The target is glycine cleavage system H protein from Methylorubrum populi.

Target sequence: MLRFTDEHEWLRLDGDVATVGITAHAAEQLGDLVFVELPKVGVKLTKGEAAAVVESVKAASDVYAPLSGEVTEVNEAALSDPASVGADPQGAGWLYRLKLDDVSAMDALMDEAAYADFAK

Starting binder sequence: SVEEELYRIVDEAVEKEEDPELAEEMKEKMEKVVEEVMKIVNGEEGDSGLIEEVQRLYKIFSALSPEARRVIRKFMKEVRRVVREAEEERNQ

Modelled complex:
């Protein structure tokens, strides 16, 4: 299940764990990324809390927790090679994994068609 | 000047790193970033050279002292401001 937020995050659900990243739209707006900061594994996040940072030479953006949960994994490749995030932002460029407090909260987020219309 | 401000921050970062070899490596990489910023300010090229040099600087970031890392974050904030302003002027 793939869902999107109005802060340009995507979530892909597998069981009760969501993989989180920035959308292709957001990556395109930022340009080539040079720095990534990720949350620590084991940290509990509340929906809307700043969870990660992505930066280019032109812009810096917070990546917000799209739903409440506990961080279970971070993408070490994103830390060591931030450019990989922009190269495949909705695949290999994922940022962190979040064990959701409430899996049903995914249902309120935008599907792909709704996000495409929102992002134009 | 923008160039003088950026080099001042380079000097500040060097003061915060106690390992002399690492401080020299950091200084060299930061100075290359300043050079690439000034090319963009002067309208000489796009940002591909800047991106490359910033990536090289960030490869040593985790080895630096906490204080030097904070100065580099300040440095990059200023770099982004200068680059954004230069692009805005070009689009006028």
């Amino acid at each position: 299940m793939l869902r999107f937020t109005d802060e340009h995050e995507w979530l892909r659900l597998d069981g009760d764990v969501a993989t989180v990243g920035i959308t292709a739209h957001a990556a395109e707006q930022l340009g080539d990324l040079v720095f990534v900061e990720l949350p620590k594994v084991g940290v509990k996040l509340t929906k809307g809390e700043a969870a990660a940072v992505v930066e280019s030479v032109k812009a810096a953006s917070d990546v917000y927790a799209p739903l409440s949960g506990e961080v279970t994994e971070v993408n070490e490749a994103a830390l060591s090679d931030p450019a990989s995030v922009g190269a495949d932002p909705q695949g290999a460029g994922w940022l962190y994994r979040l064990k959701l407090d409430d899996v049903s909260a995914m249902d309120a987020l935008m599907d792909e068609a709704a996000y495409a219309d929102f992002a134009k | 000047s923008v160039e003088e401000e950026l080099y001042r921050i380079v000097d500040e970062a060097v003061e915060k790193e106690e390992d002399p070899e690492l401080a020299e490596e950091m200084k060299e990489k930061m100075e290359k970033v300043v050079e690439e910023v000034m090319k963009i300010v002067n309208g000489e090229e796009g940002d591909s050279g800047l991106i490359e040099e910033v990536q090289r600087l960030y490869k040593i970031f985790s080895a630096l002292s906490p204080e030097a890392r904070r100065v580099i974050r300040k440095f990059m904030k200023e770099v982004r401001r200068v680059v954004r302003e230069a692009e805005e002027e070009r689009n006028q």

All structures and binding effects here are computed, not measured.

## Trial 1

The binder's Phe61 and Arg73 both rest on target Phe35, and Arg73 forms a salt bridge with target Glu55. Does Phe61Ile + Arg73Asn hurt or help binding?

It is predicted to hurt. Neither replacement keeps a steady hold on the target, probably because both are too short. The starting design remains the baseline, which changes only when a trial improves on it.

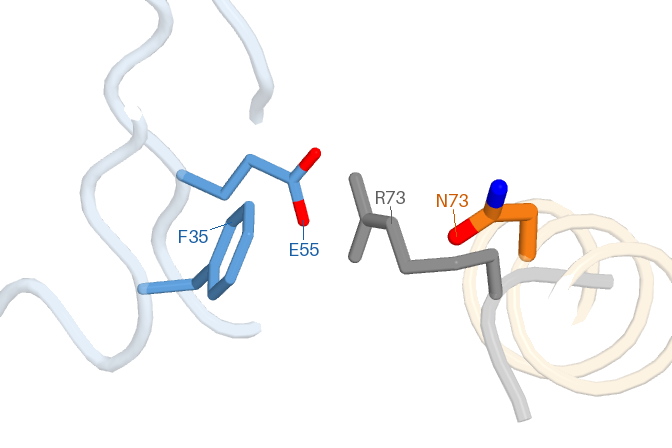
Arg73Asn beside target Phe35 and Glu55, with the old side chain gray, the new one orange and target residues blue. Throughout, dashed lines are the polar contacts of just the one model drawn; only those that persist from model to model count as bonds in the text.

## Trial 2

Binder Asp47 pairs with target Lys58, Ile51 touches target Asp32, and Arg80 reaches target Glu55, Lys58 and Ala59. All three also meet target Val57. What would you expect from Asp47Glu + Ile51Trp + Arg80Trp?

Much weaker predicted binding. The binder cannot be placed reliably, so its new contacts are unknown. Two bulky rings may crowd the area around target Val57.

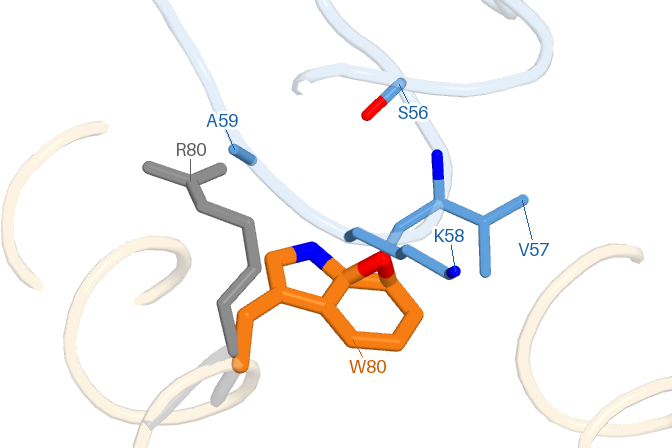
Arg80Trp near target Ser56 through Ala59, with the old binder laid onto the new pose.

## Trial 3

Glu18 sits in a binder loop with no lasting target contact. How does Glu18Pro change binding?

It leaves predicted binding about as is. Proline also makes no steady contact, and this loop presumably tolerates its rigid backbone.

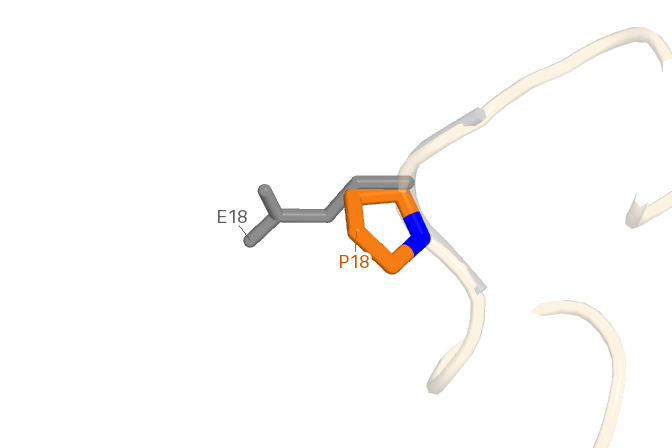
Glu18Pro, with no target residue near enough to draw.

## Trial 4

On binder helix 3, Ile51 touches target Asp32 and Val57, Gln55 touches target Val34, and Lys59 has no steady partner. Does Ile51Tyr + Gln55Val + Lys59Ser hurt or help?

It hurts, according to the prediction. Tyr51 hydrogen-bonds to the backbone of target Leu33 but leaves target Val57. Val55 still meets target Val34, and Ser59 stays free. Lost nonpolar packing may outweigh the new bond.

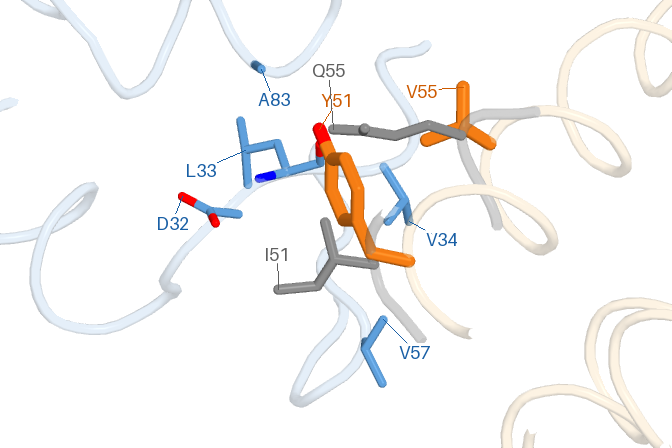
Ile51Tyr + Gln55Val near target Asp32, Leu33, Val34 and Val57.

## Trial 5

Binder Ile51 lies against the target's acidic Asp32 and nonpolar Val57. What, if anything, should Ile51Arg alone do to binding?

It is expected to weaken it greatly. Arg51 gains a salt bridge with target Asp32 and touches target Val34, but both it and binder Val54 lose target Val57. A charge pair seems a poor substitute for compact hydrophobic packing here.

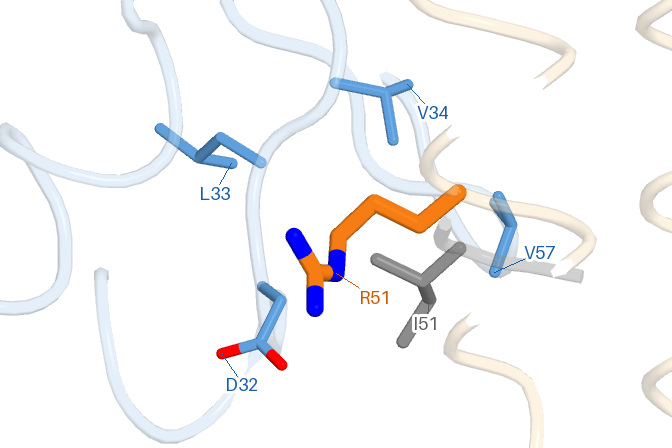
Ile51Arg beside target Asp32, Val34 and Val57.

## Trial 6

Binder Phe61 leans on target Phe35, while binder Arg70 has no regular contact. How does Phe61Arg + Arg70Glu affect binding?

It erodes modelled binding. Arg61 still reaches target Phe35, but binder Arg73 lets go of target Phe35 and Glu55. The new charges may redirect Arg73, and arginine may suit the target's ring less well than phenylalanine does.

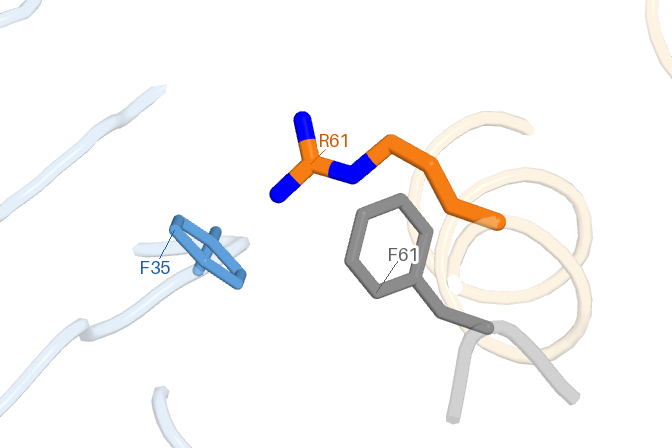
Phe61Arg next to target Phe35.

## Trial 7

Binder Ile51 contacts target Asp32 and Val57, Arg73 holds target Phe35 and Glu55, and Arg84 hydrogen-bonds to the backbone of target Lys58. Does Ile51His + Arg73Ile + Arg84Lys hurt or help?

It hurts badly in the prediction, and no trustworthy bound arrangement emerges. A polar ring at position 51 and a lost charge at 73 are plausible causes, but no contacts are available to check.

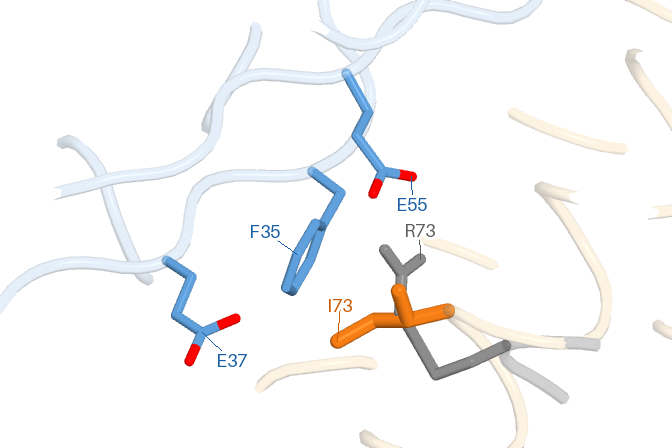
Arg73Ile with target Phe35, Glu37 and Glu55.

## Trial 8

On binder helix 4, Val79 grazes target Val57, Arg84 bonds to the backbone of target Lys58, and Glu87 pairs with that lysine's charge. What would you expect from Val79Thr + Arg84Trp + Glu87Asp?

Little change in computed binding. Thr79 and Trp84 make no steady contact, and Asp87 only brushes target Lys58, suggesting that the old contacts are dispensable. Binder Arg73 also loses its partners, with no evident net cost.

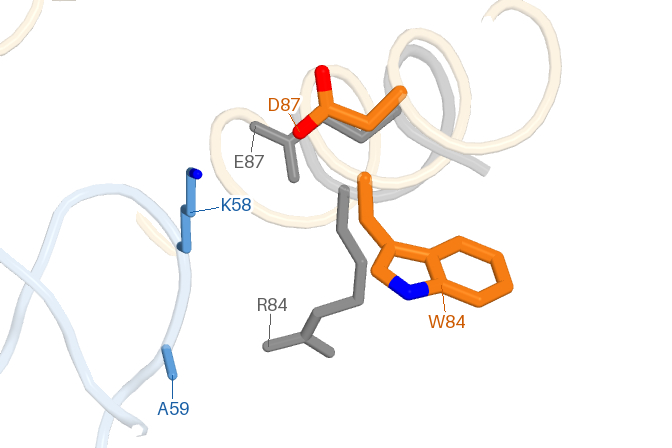
Arg84Trp + Glu87Asp near target Lys58 and Ala59.

## Trial 9

Binder Leu50 sits against target Val57, and Glu87 forms a salt bridge with target Lys58. How does Leu50Ile + Glu87Thr change binding?

It sharply erodes predicted binding. Ile50 scarcely reaches target Val57, binder Val54 loses it too, and Thr87 disengages. Since trial 8 tolerates losing the same salt bridge, the altered branching at position 50 is the likelier cause, though it is not tested alone.

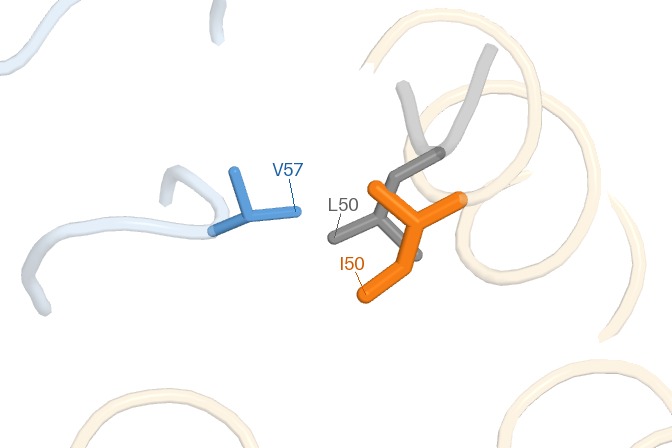
Leu50Ile beside target Val57.

## Trial 10

Binder Val54 touches target Val34 and Val57, while binder Val79 only skims the latter. Does Val54His + Val79Tyr hurt or help?

Neither, by the prediction. His54 keeps only target Val34, while Tyr79 settles against target Val57. One contact may compensate for the other.

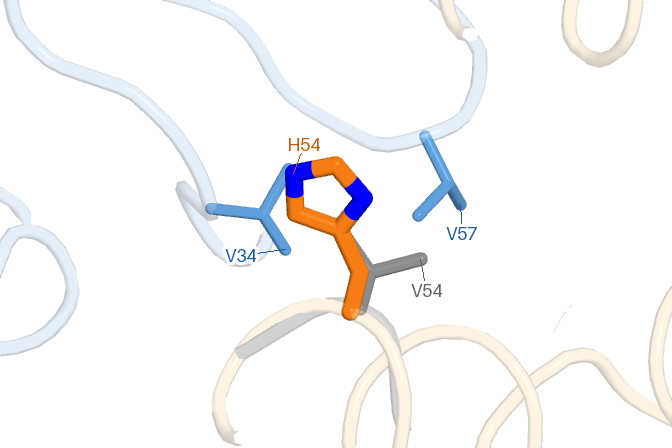
Val54His with target Val34 and Val57.

## Trial 11

Binder Arg73 engages target Phe35 and Glu55, and Glu87 pairs with target Lys58. What should Arg73Asn + Glu87Gln do to binding strength?

It is predicted to lower it. Asn73 loses both partners, and Gln87 hardly meets the target. Removing two salt bridges is a likely reason, and the shared Asn73 in trial 1 points toward that position.

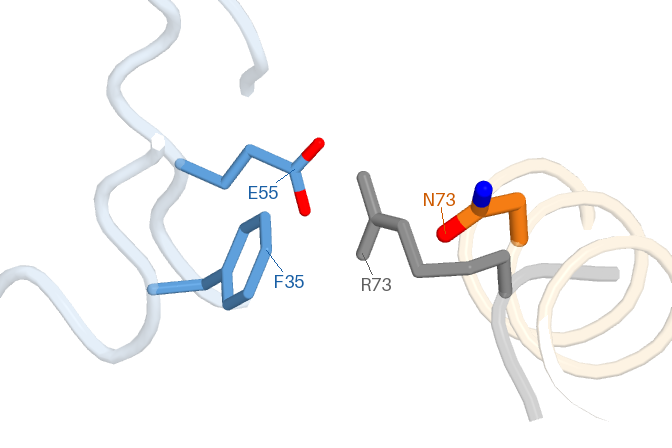
Arg73Asn near target Phe35 and Glu55.

## Trial 12

Binder Ile51 meets target Asp32 and Val57, Gln55 meets target Val34, and Arg84 bonds to the backbone of target Lys58. How does Ile51Val + Gln55Arg + Arg84Gln change binding?

It boosts predicted binding, and all three mutations enter the baseline. Val51 and Gln84 preserve the old contacts. Arg55 keeps target Val34, reaches target Ala83 and hydrogen-bonds to the backbone of target Leu33. That longer reach may explain the gain, although no mutation is isolated.

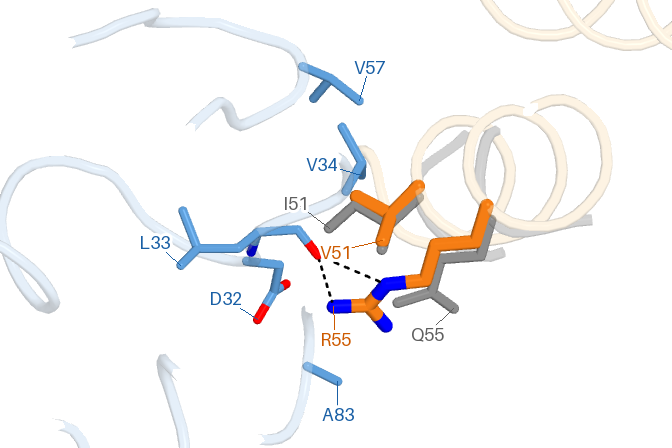
Ile51Val + Gln55Arg among target Asp32, Leu33, Val34, Val57 and Ala83.

## Trial 13

Binder Arg73 still lies on target Phe35 and pairs with target Glu55. Does Arg73Lys hurt or help?

It is predicted to help, and joins the baseline. Lys73 keeps both interactions, and binder Tyr58 gains a hydrogen bond to target Glu55. That bond also appears in poorer designs, so the contacts do not fully explain the improvement.

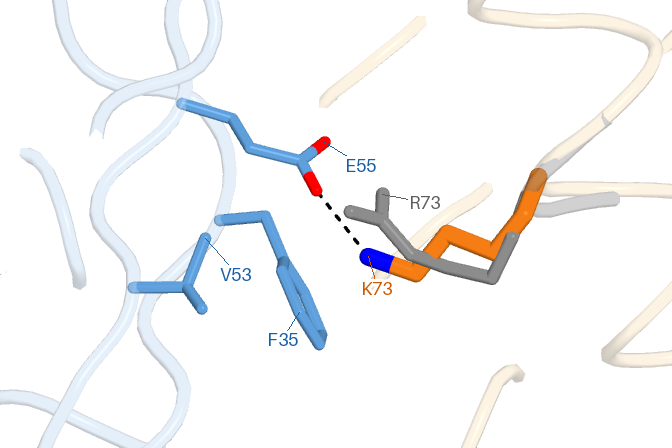
Arg73Lys beside target Phe35, Val53 and Glu55.

## Trial 14

Binder Val54 contacts target Val34 and Val57, and Lys73 contacts target Phe35 and Glu55. What would you expect from Val54Ala + Lys73Arg?

About the same predicted binding, so the baseline stands. Ala54 retains only target Val34, while Arg73 adds a salt bridge to target Glu37. Since lysine outperforms arginine in trial 13, alanine may be offsetting the reversal.

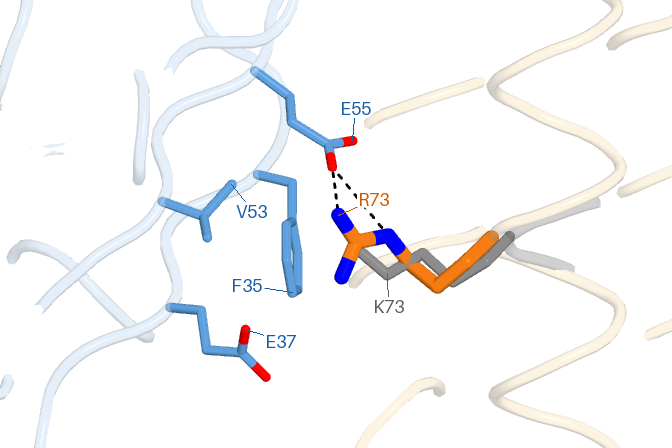
Lys73Arg with target Phe35, Glu37 and Glu55.

## Trial 15

Binder Arg55 reaches target Leu33, Val34 and Ala83, while Tyr58 touches target Val34 and Phe35 and bonds to target Glu55. How does Arg55Phe + Tyr58Trp affect binding?

It greatly erodes modelled binding. Phe55 lies against target Val34 and Pro82, and Trp58 keeps the tyrosine's packing partners, but the hydrogen bonds to target Leu33 and Glu55 disappear. Aromatic bulk apparently cannot replace the polar groups here.

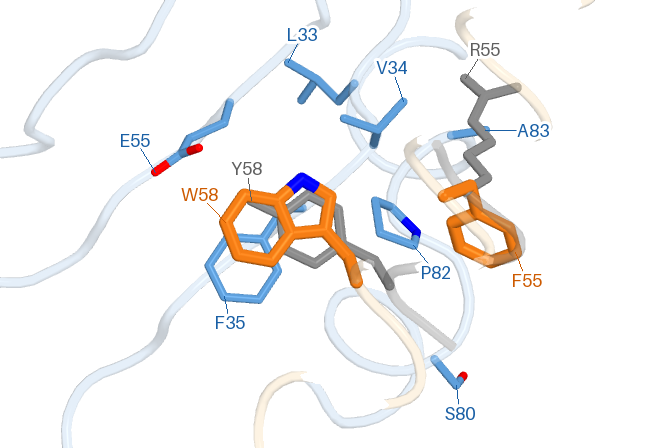
Arg55Phe + Tyr58Trp near target Leu33, Val34, Phe35, Glu55 and Pro82.

## Trial 16

Binder Tyr58 meets target Val34, Phe35 and Glu55, Arg80 runs along target Glu55 through Ala59, and Gln84 bonds to the backbone of target Lys58. Does Tyr58Leu + Arg80Glu + Gln84Trp hurt or help?

It is computed to hurt severely, leaving the binder's placement uncertain. Glu80 may repel target Glu55, though the other mutations could contribute.

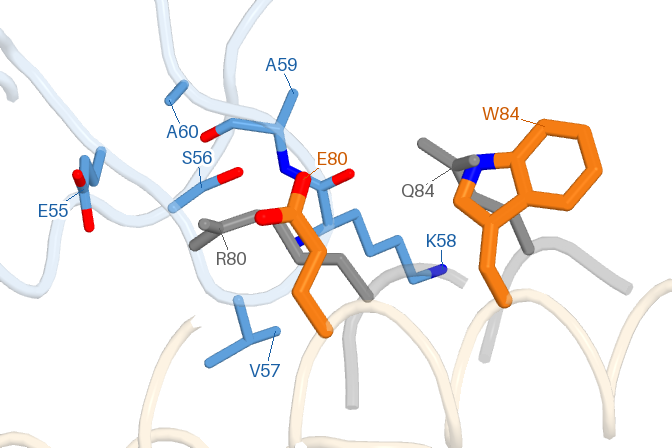
Arg80Glu + Gln84Trp along target Glu55 through Ala60.

## Trial 17

Binder Val51 touches target Asp32 and Val57, and Gln84 bonds to the backbone of target Lys58. What, if anything, should Val51Tyr + Gln84Glu do?

It is expected to weaken binding greatly. Tyr51 trades target Val57 for target Val34, Glu84 loses its contact, and binder Arg55 releases target Leu33 and Val34. The ring may displace Arg55, and glutamate lacks glutamine's hydrogen-bond donor.

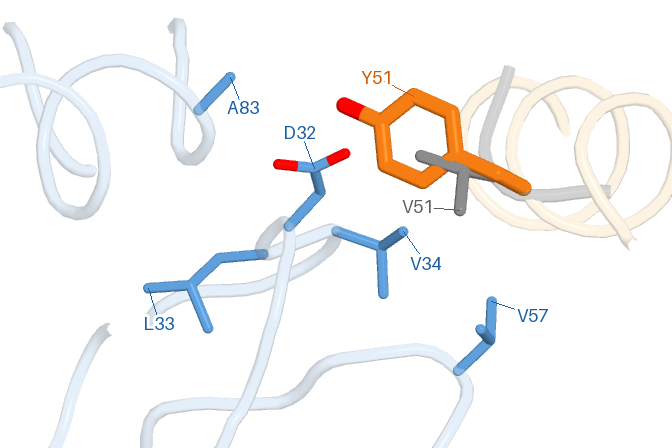
Val51Tyr among target Asp32, Leu33, Val34 and Val57.

## Trial 18

Binder Asp47 now sits near the like charge of target Asp32, and Val54 touches target Val34 and Val57. How does Asp47Leu + Val54Ala change binding?

It boosts predicted binding, and both mutations are kept. Leu47 rests on target Val57 and Lys58, while Ala54 and binder Val51 both touch target Val34. Replacing repulsion with nonpolar packing probably helps, though alanine may share the credit.

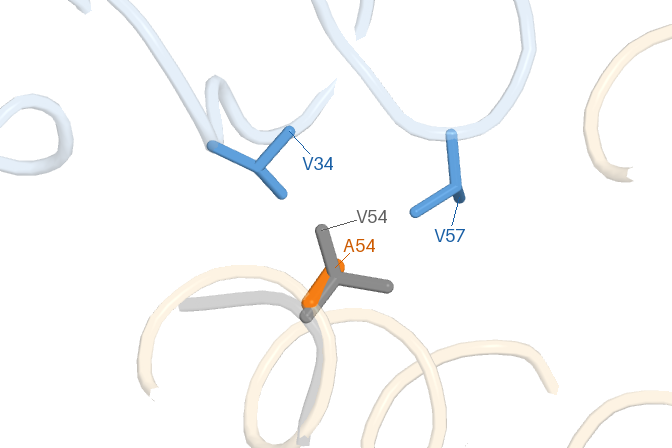
Val54Ala beside target Val34 and Val57.

## What this target wants

The best design comes from trial 18 and is predicted to bind far better than the start. It carries Asp47Leu + Ile51Val + Val54Ala + Gln55Arg + Arg73Lys + Arg84Gln.

Final binder sequence: SVEEELYRIVDEAVEKEEDPELAEEMKEKMEKVVEEVMKIVNGEEGLSGLVEEARRLYKIFSALSPEARRVIKKFMKEVRRVVQEAEEERNQ

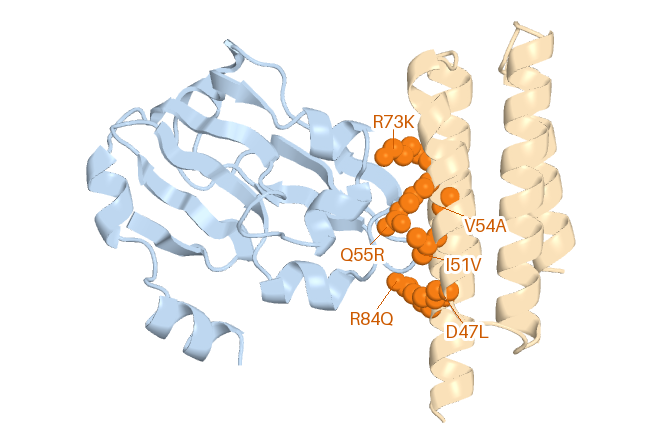
The final complex, with the target pale blue, the binder pale orange and side chains that differ from the start as orange spheres.

On binder helix 3, the predictions favor aliphatic side chains over target Val34 and Val57: leucine at 47 and 50, valine at 51 and alanine at the more tolerant 54. They also favor arginine at 55, bonding to the backbone of target Leu33, and the rings of Tyr58 and Phe61 against target Phe35. In the confidently modelled final interface, binder Tyr58 also hydrogen-bonds to target Glu55, and binder Lys59 to the backbone of target Ser80.

On helix 4, they favor the positive charges of Lys73 and Arg80 beside target Glu55, with Arg80 lying along target Val57 through Ala60. Binder Gln84 bonds to the backbone of target Lys58, though that position appears more forgiving.

The clearest thing to avoid is arginine at binder position 51. Combined mutations also argue against rings at 51, isoleucine at 50, uncharged residues at 73, tryptophan or glutamate at 80, and giving up the hydrogen bonds at 55 and 58.